Interviewer: The target is a Rieske domain-containing protein from unclassified Candidatus Rokubacteria: MQDATRRDTWVRIGAVDRFEAGRITPVPLEWPTRAPDGPRTRLSVYVRRNADGSFVVFHGRCPDTGAPLAWDPRTERFFCPCRGSVFDREGRVLAGPAPRPLDRHRWKVEAGVLYAGRISGQEGPAFPLAV

The starting design is a 79-residue minibinder: GEEYADGAYYPSDPRMIRGIIKNVLEYKRKGKEFTKEQYEMYAEIVRYYAKDKKEAEKYVRELKEVYEEIQRLRERRKQ

Here is the predicted structure of the unmutated complex.
């Protein structure tokens, strides 16, 4: 029997008008643990606002090693320092050992505020702090 | 760390350049295609993130040598 309510956690990213169309912006987030008053887990995302007002919210960790990603706006590339994986602005692998594109979070907008949810469509093991 | 939240680069992180070199050597060991476009992209990253021009030139030269070896090995296999 499928759990119809699925216990998703939504983390506030910020007001949508803070994100310029076409730019990718790092956002440090603190994700709640299962304990309501427990320690929070620090996990950044990268937010891209599209020209049509939609979003892409990239997970901030490399799918190869779980190392933190960096974004270089000059070259419009993500890269991982660990084993040299490089990704384009869509999160597609350009070079390196990464086995798949960058992971993406579900997102929603409520009352002008953007939220990040769990990683979309992930079935296998997630690197640390997948929600 | 410290540039993490800013979408920062790793401009002096030696792991970046070592990871690039290690990965390209893996392309050679496995006989994988490593394109000119990929080489040029990696060279650009090395030049940007090396601590100074001397380090950049050293690693770009090393990268070029491995790239050229990969091309020679693949060409011999076609013959």
């Amino acid at each position: 029997m499928q759990d119809a309510t699925r216990r998703d956690t939504w983390v506030r990213i910020g007001a949508v008008d803070r994100f310029e169309a076409g730019r990718i912006t790092p956002v440090p987030l603190e994700w709640p643990t299962r304990a309501p008053d427990g320690p929070r887990t620090r996990l950044s995302v990268y937010v891209r606002r599209n020209a049509d007002g939609s979003f892409v919210v990239f997970h901030g960790r490399c799918p190869d090693t779980g190392a933190p990603l960096a974004w270089d706006p000059r070259t419009e590339r993500f890269f991982c320092p660990c084993r040299g994986s490089v990704f384009d602005r869509e999160g597609r692998v350009l070079a390196g050992p990464a086995p798949r594109p960058l992971d993406r979070h579900r997102w929603k907008v409520e009352a002008g505020v953007l939220y990040a949810g769990r990683i979309s469509g992930q079935e296998g093991p997630a690197f640390p702090l997948a929600v | 760390g410290e540039e993490y939240a800013d979408g920062a680069y790793y401009p002096s992180d030696p792991r970046m350049i070592r990871g690039i070199i290690k990965n390209v050597l893996e392309y050679k060991r496995k006989g994988k295609e490593f394109t000119k476009e990929q080489y040029e992209m990696y060279a650009e990253i090395v030049r940007y993130y090396a601590k100074d021009k001397k380090e950049a030139e050293k690693y770009v030269r090393e990268l070029k040598e491995v790239y050229e070896e990969i091309q020679r090995l693949r060409e011999r296999r076609k013959q």

How does it sit?

Designer: Two helices and a loop meet the target. The binder's Y10, M16 and Y49 gather around target F79, while its M41 and Y42 cover target V86. Binder Y49 also hydrogen-bonds to target D72. All structures and binding changes here are computed, and none is confirmed by measurement.

Interviewer: Each edit changes the binder and is compared with the best design so far, the reference. Y48, in helix 2, rests against target R74. How does Y48E change affinity?

Designer: It probably leaves it unchanged. The glutamate forms a salt bridge with R74 but sits near the target's negative D72, so attraction and repulsion may cancel.

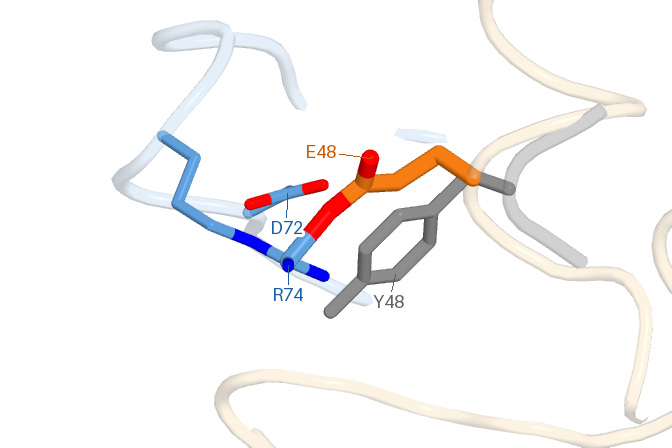
Y48E, with the old side chain gray, the new one orange, and target D72 and R74 blue. The close-ups each come from a single predicted structure, whose polar contacts are dashed; the text counts only contacts that most of the models share.

Interviewer: N23, in helix 1, touches target G96. Is the N23Y variant tighter or looser?

Designer: Looser, by prediction, and no reliable pose emerges. The ring may be too bulky here.

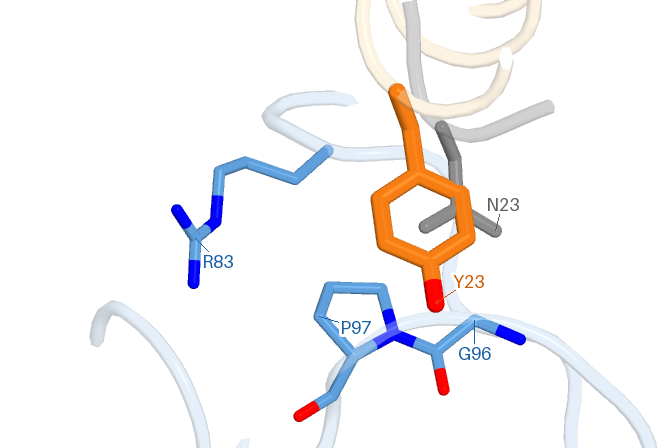
N23Y with target R83, G96 and P97.

Interviewer: Loop residue G7 grazes target W71. Which way does binding move with G7H?

Designer: It is predicted to stay flat. Histidine reaches target P26 and hydrogen-bonds to S44, but binder M41 loses target R77, perhaps offsetting the gain.

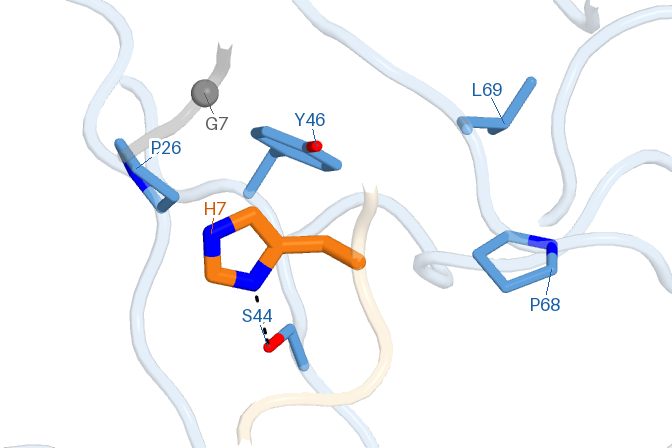
G7H, overlaid on the new pose, with target P26 and S44.

Interviewer: Y10, in the same loop, lies against target A70, F79 and P81. What does Y10T do to affinity?

Designer: Probably little. Threonine makes no lasting contact and the pose shifts, so the ring seems dispensable despite its contacts.

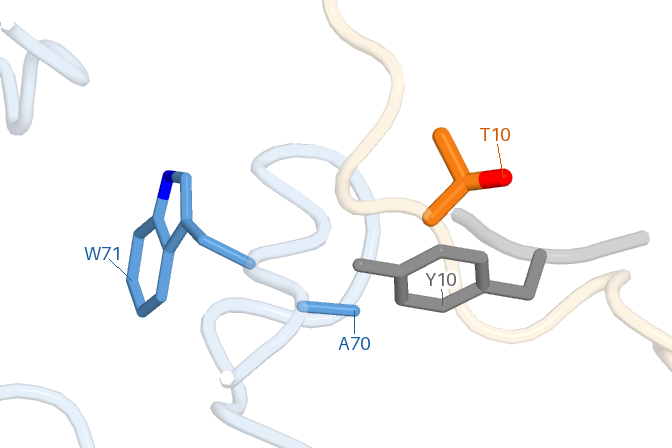
Y10T, overlaid on the new pose, with target A70 and W71.

Interviewer: M41, in helix 2, touches target R77, V86 and L94. Is M41T tighter or looser?

Designer: Far tighter in the prediction, and it becomes the reference. Threonine nestles against target V86 and A95. The binder's loop contacts change too: A8, Y9 and P11 meet target A70, P81 and F79 respectively, while Y10 leaves A70 and F79. The shorter side chain may let the whole binder seat better.

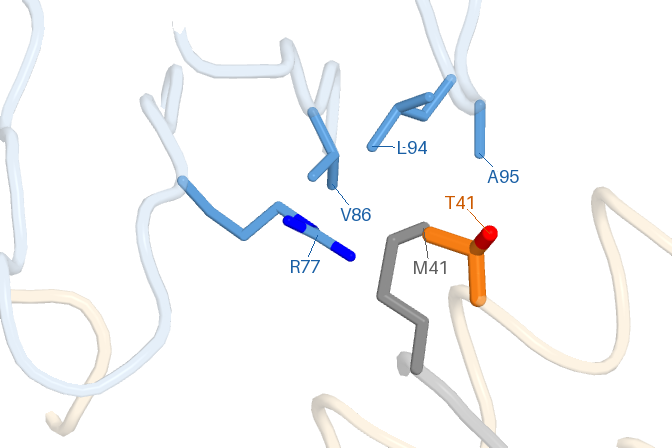
M41T with target R77, V86, L94 and A95.

Interviewer: D6, in the loop, forms a salt bridge with target R42. Where does D6Q take binding?

Designer: Downward, as modelled. Neutral glutamine finds no stable partner, which suggests the charge pair matters.

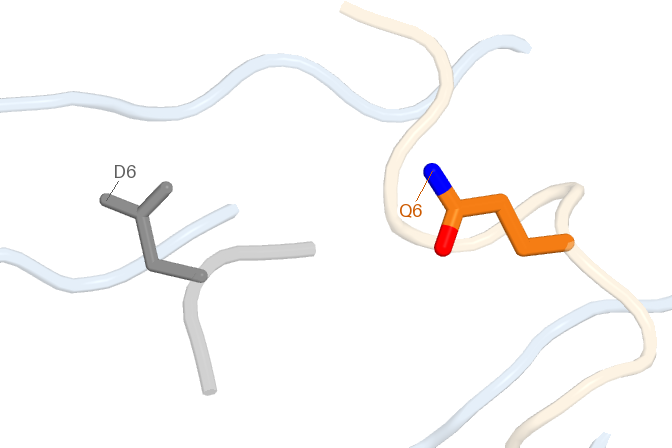
D6Q, overlaid on the new pose, with no target residue near enough to draw.

Interviewer: M16, in helix 1, lies across target F79, C80 and P81. How does M16V affect affinity?

Designer: It probably lowers it. Valine keeps only P81, apparently lacking methionine's reach.

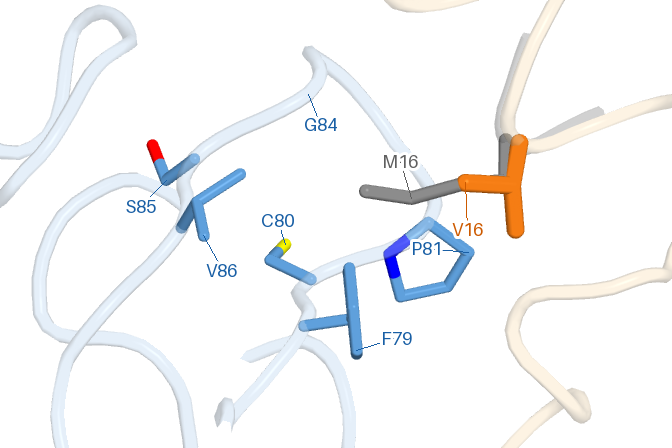
M16V with target F79, C80 and P81.

Interviewer: G19, in that helix, skims the target from P81 to G84. Is G19A tighter or looser?

Designer: Tighter, by prediction, so the reference now carries M41T+G19A. The methyl group meets target R83, plausibly filling a small gap, and alanine also favors a helix more than glycine does.

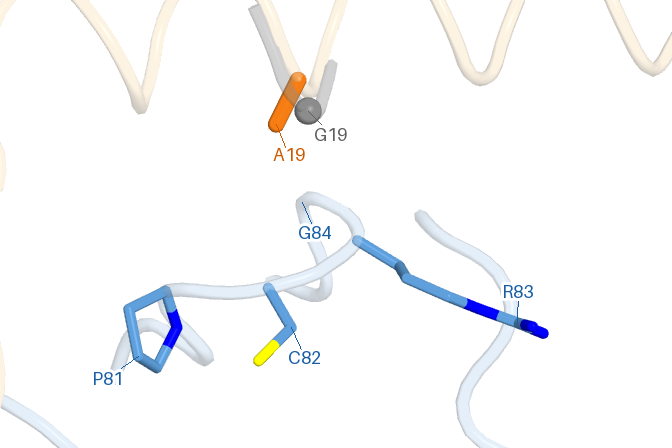
G19A with target P81, C82, R83 and G84.

Interviewer: I45, in helix 2, sits against target F79. Which way does binding go with I45L?

Designer: The prediction points down. Leucine touches target T75 and V86 instead, and binder E3 and M16 lose target P26 and G84 respectively. Its different branching seems to cost the fit against F79.

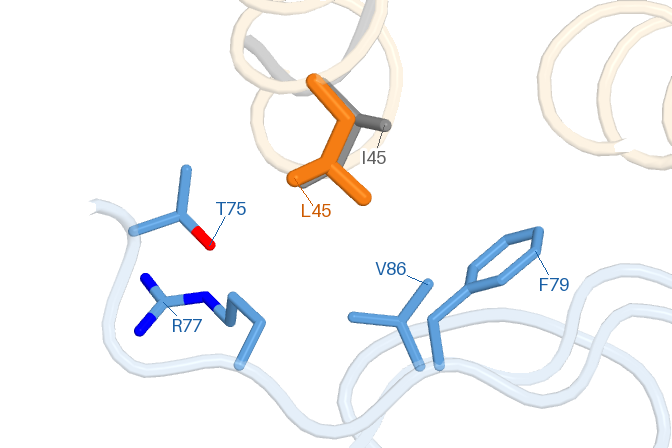
I45L with target T75, F79 and V86.

Interviewer: A19 now touches target R83. What does A19T do to affinity?

Designer: It probably lowers it. Threonine still touches R83, so the contacts don't explain the drop. Its branched shape may crowd the site or suit the helix less.

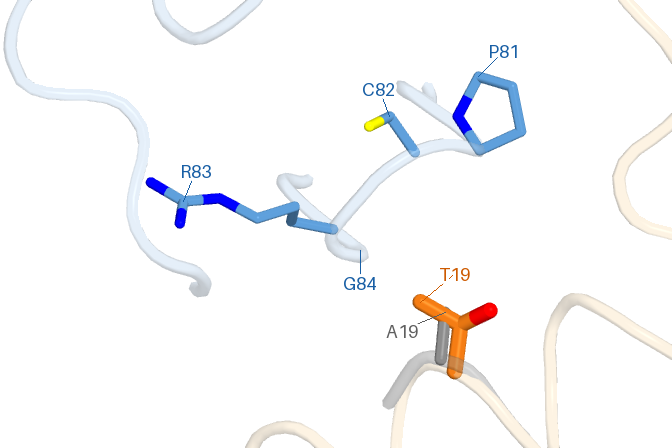
A19T with target P81, C82, R83 and G84.

Interviewer: And is A19H, replacing the same alanine beside target R83, tighter or looser?

Designer: Predicted to be far looser, with no dependable pose. There seems to be room for a methyl group and little more.

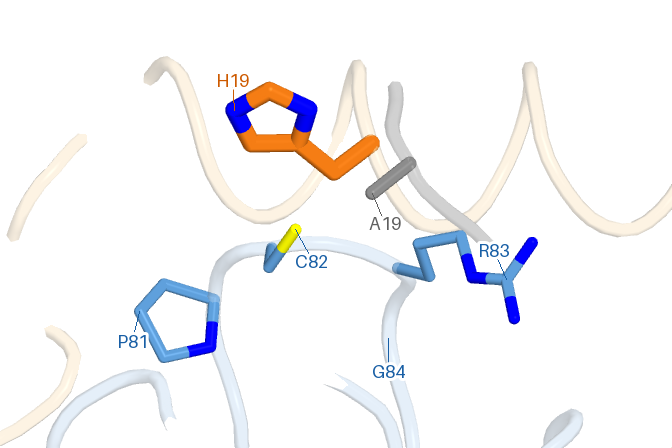
A19H with target P81, C82, R83 and G84.

Interviewer: Back to I45 and its contact with target F79. Where does binding move with I45A?

Designer: Sharply downward in the prediction, and the placement becomes uncertain. Alanine presumably leaves a hollow beside F79.

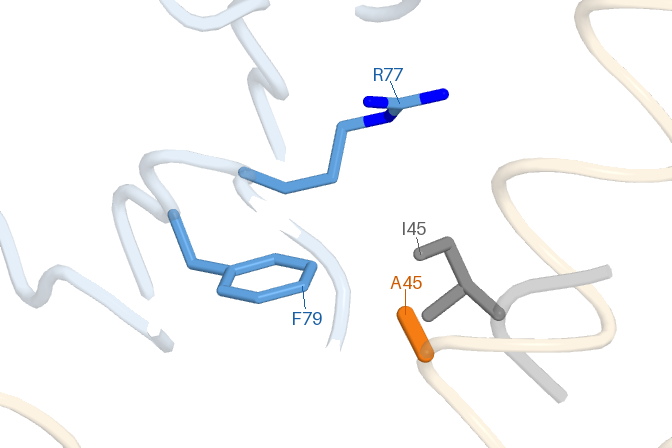
I45A with target R77 and F79.

Interviewer: How does affinity respond if that isoleucine against target F79 takes the edit I45Y?

Designer: It probably rises, and the edit joins the reference. Tyrosine keeps the F79 contact, perhaps fitting better ring against ring. Binder P11 gains target D72, binder D13 gains target P81, and binder N23 hydrogen-bonds to the target's R83 backbone, although binder Y4 and A8 leave target A70.

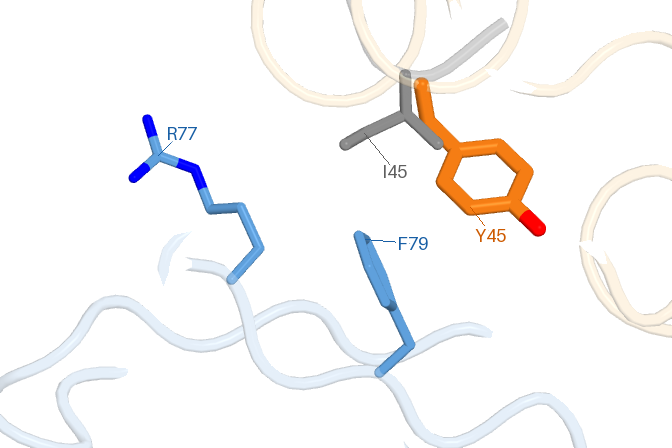
I45Y with target R77 and F79.

Interviewer: G1, at the binder's tip, has no regular contact. Is G1Q tighter or looser?

Designer: Neither; predicted affinity about matches the reference. Glutamine only brushes target P73. Binder E2 gains a salt bridge with target R74 but approaches target D72, possibly another even trade.

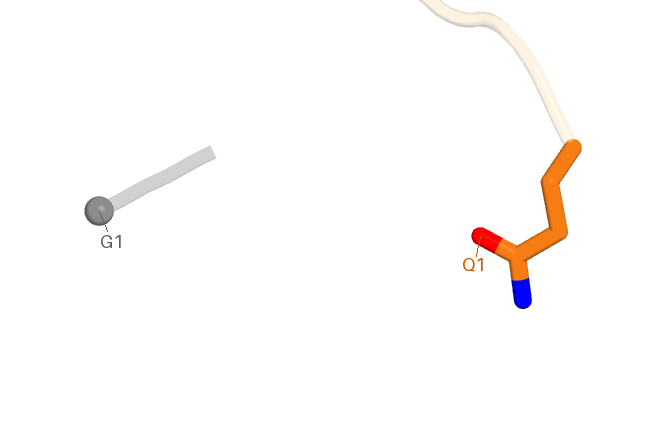
G1Q, overlaid on the new pose, with no target residue near enough to draw.

Interviewer: Y49, in helix 2, touches target F79 and hydrogen-bonds to D72 and T75. Which way does Y49F move binding?

Designer: Steeply down, as computed. The ring still meets T75 and F79, but both hydrogen bonds go with the hydroxyl. Binder P11, D13 and N23 also lose contacts, so that hydroxyl likely helps position the whole interface.

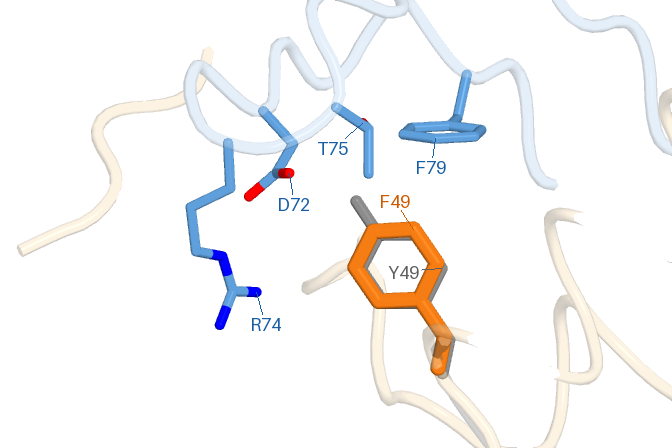
Y49F with target D72, T75 and F79.

Interviewer: Loop residue Y4 lightly touches target P26, S44 and Y46. How does Y4M change affinity?

Designer: Probably hardly at all. Methionine just grazes Y46, and neither side chain seems to contribute much.

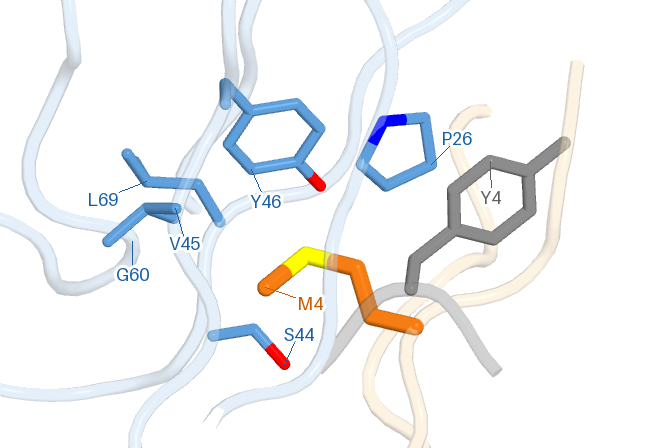
Y4M with target P26, S44 and Y46.

Interviewer: In the present reference, M16 spans target F79, P81 and G84. Is M16V tighter or looser here?

Designer: Far looser, by prediction. Again valine holds only P81, and now binder P11, D13 and N23 lose contacts too. Methionine's length may support that surrounding fit.

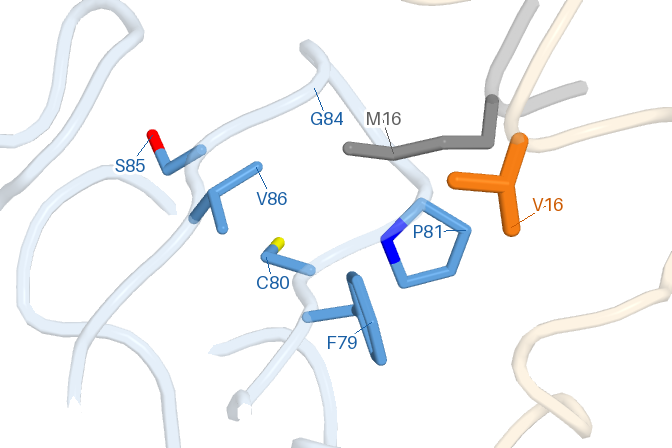
M16V with target F79, P81 and G84.

Interviewer: A5, in the loop, barely reaches target S44 and P68. Where does binding go with A5V?

Designer: Nowhere much, as modelled. Valine makes no consistent contact, so its added hydrophobic surface likely goes unused.

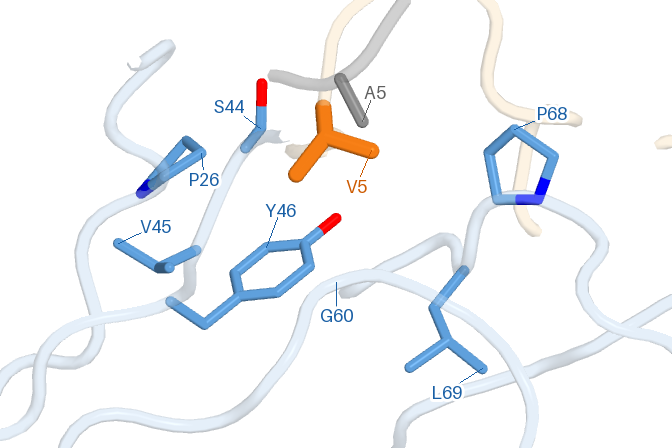
A5V with target S44 and P68.

Interviewer: Loop residue D13 rests on target P81. What does D13E do to affinity?

Designer: It probably lowers it. Glutamate loses P81, while binder P11 leaves target A70 and binder N23 loses its bond to target R83. The charge is the same, so length is the likely cause.

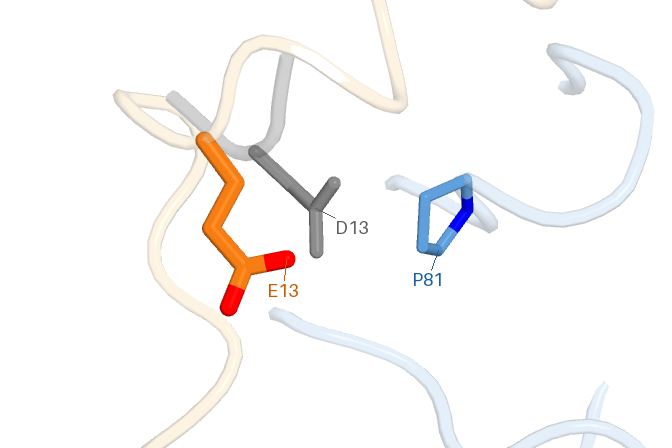
D13E with target P81.

Interviewer: Which design is best overall?

Designer: The one with M41T+G19A+I45Y, predicted to bind far better than the start, with a confidently modelled interface.

Its sequence is: GEEYADGAYYPSDPRMIRAIIKNVLEYKRKGKEFTKEQYETYAEYVRYYAKDKKEAEKYVRELKEVYEEIQRLRERRKQ

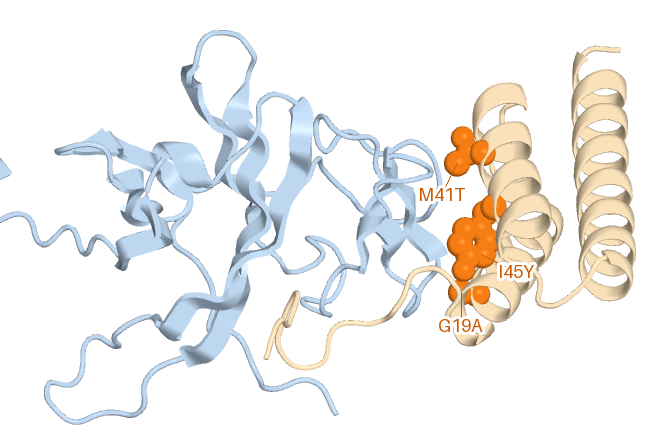
The final complex, with the target pale blue, the binder pale orange and the changed side chains as orange spheres.

Interviewer: What does this target want from a binder?

Designer: The predictions favor surrounding target F79 with a long methionine at binder position 16 and tyrosines at 45 and 49, the latter bonding through its hydroxyl to target D72 and T75. They favor compact residues nearby: threonine at 41 against target V86, L94 and A95, and alanine at 19 against target R83. In the loop, they favor aspartate at 6 for target R42 and at 13 beside target P81. Binder Y42 also bonds to the target's backbone at G84 and G96, though no variant tests its importance.

They argue against shortening 16, placing leucine or alanine at 45, removing the hydroxyl at 49, going beyond alanine at 19, putting a bulky ring at 23, neutralizing 6 or lengthening 13. The edits at 1, 4, 5, 7, 10 and 48 make little predicted difference, so a new contact alone is no promise of tighter binding.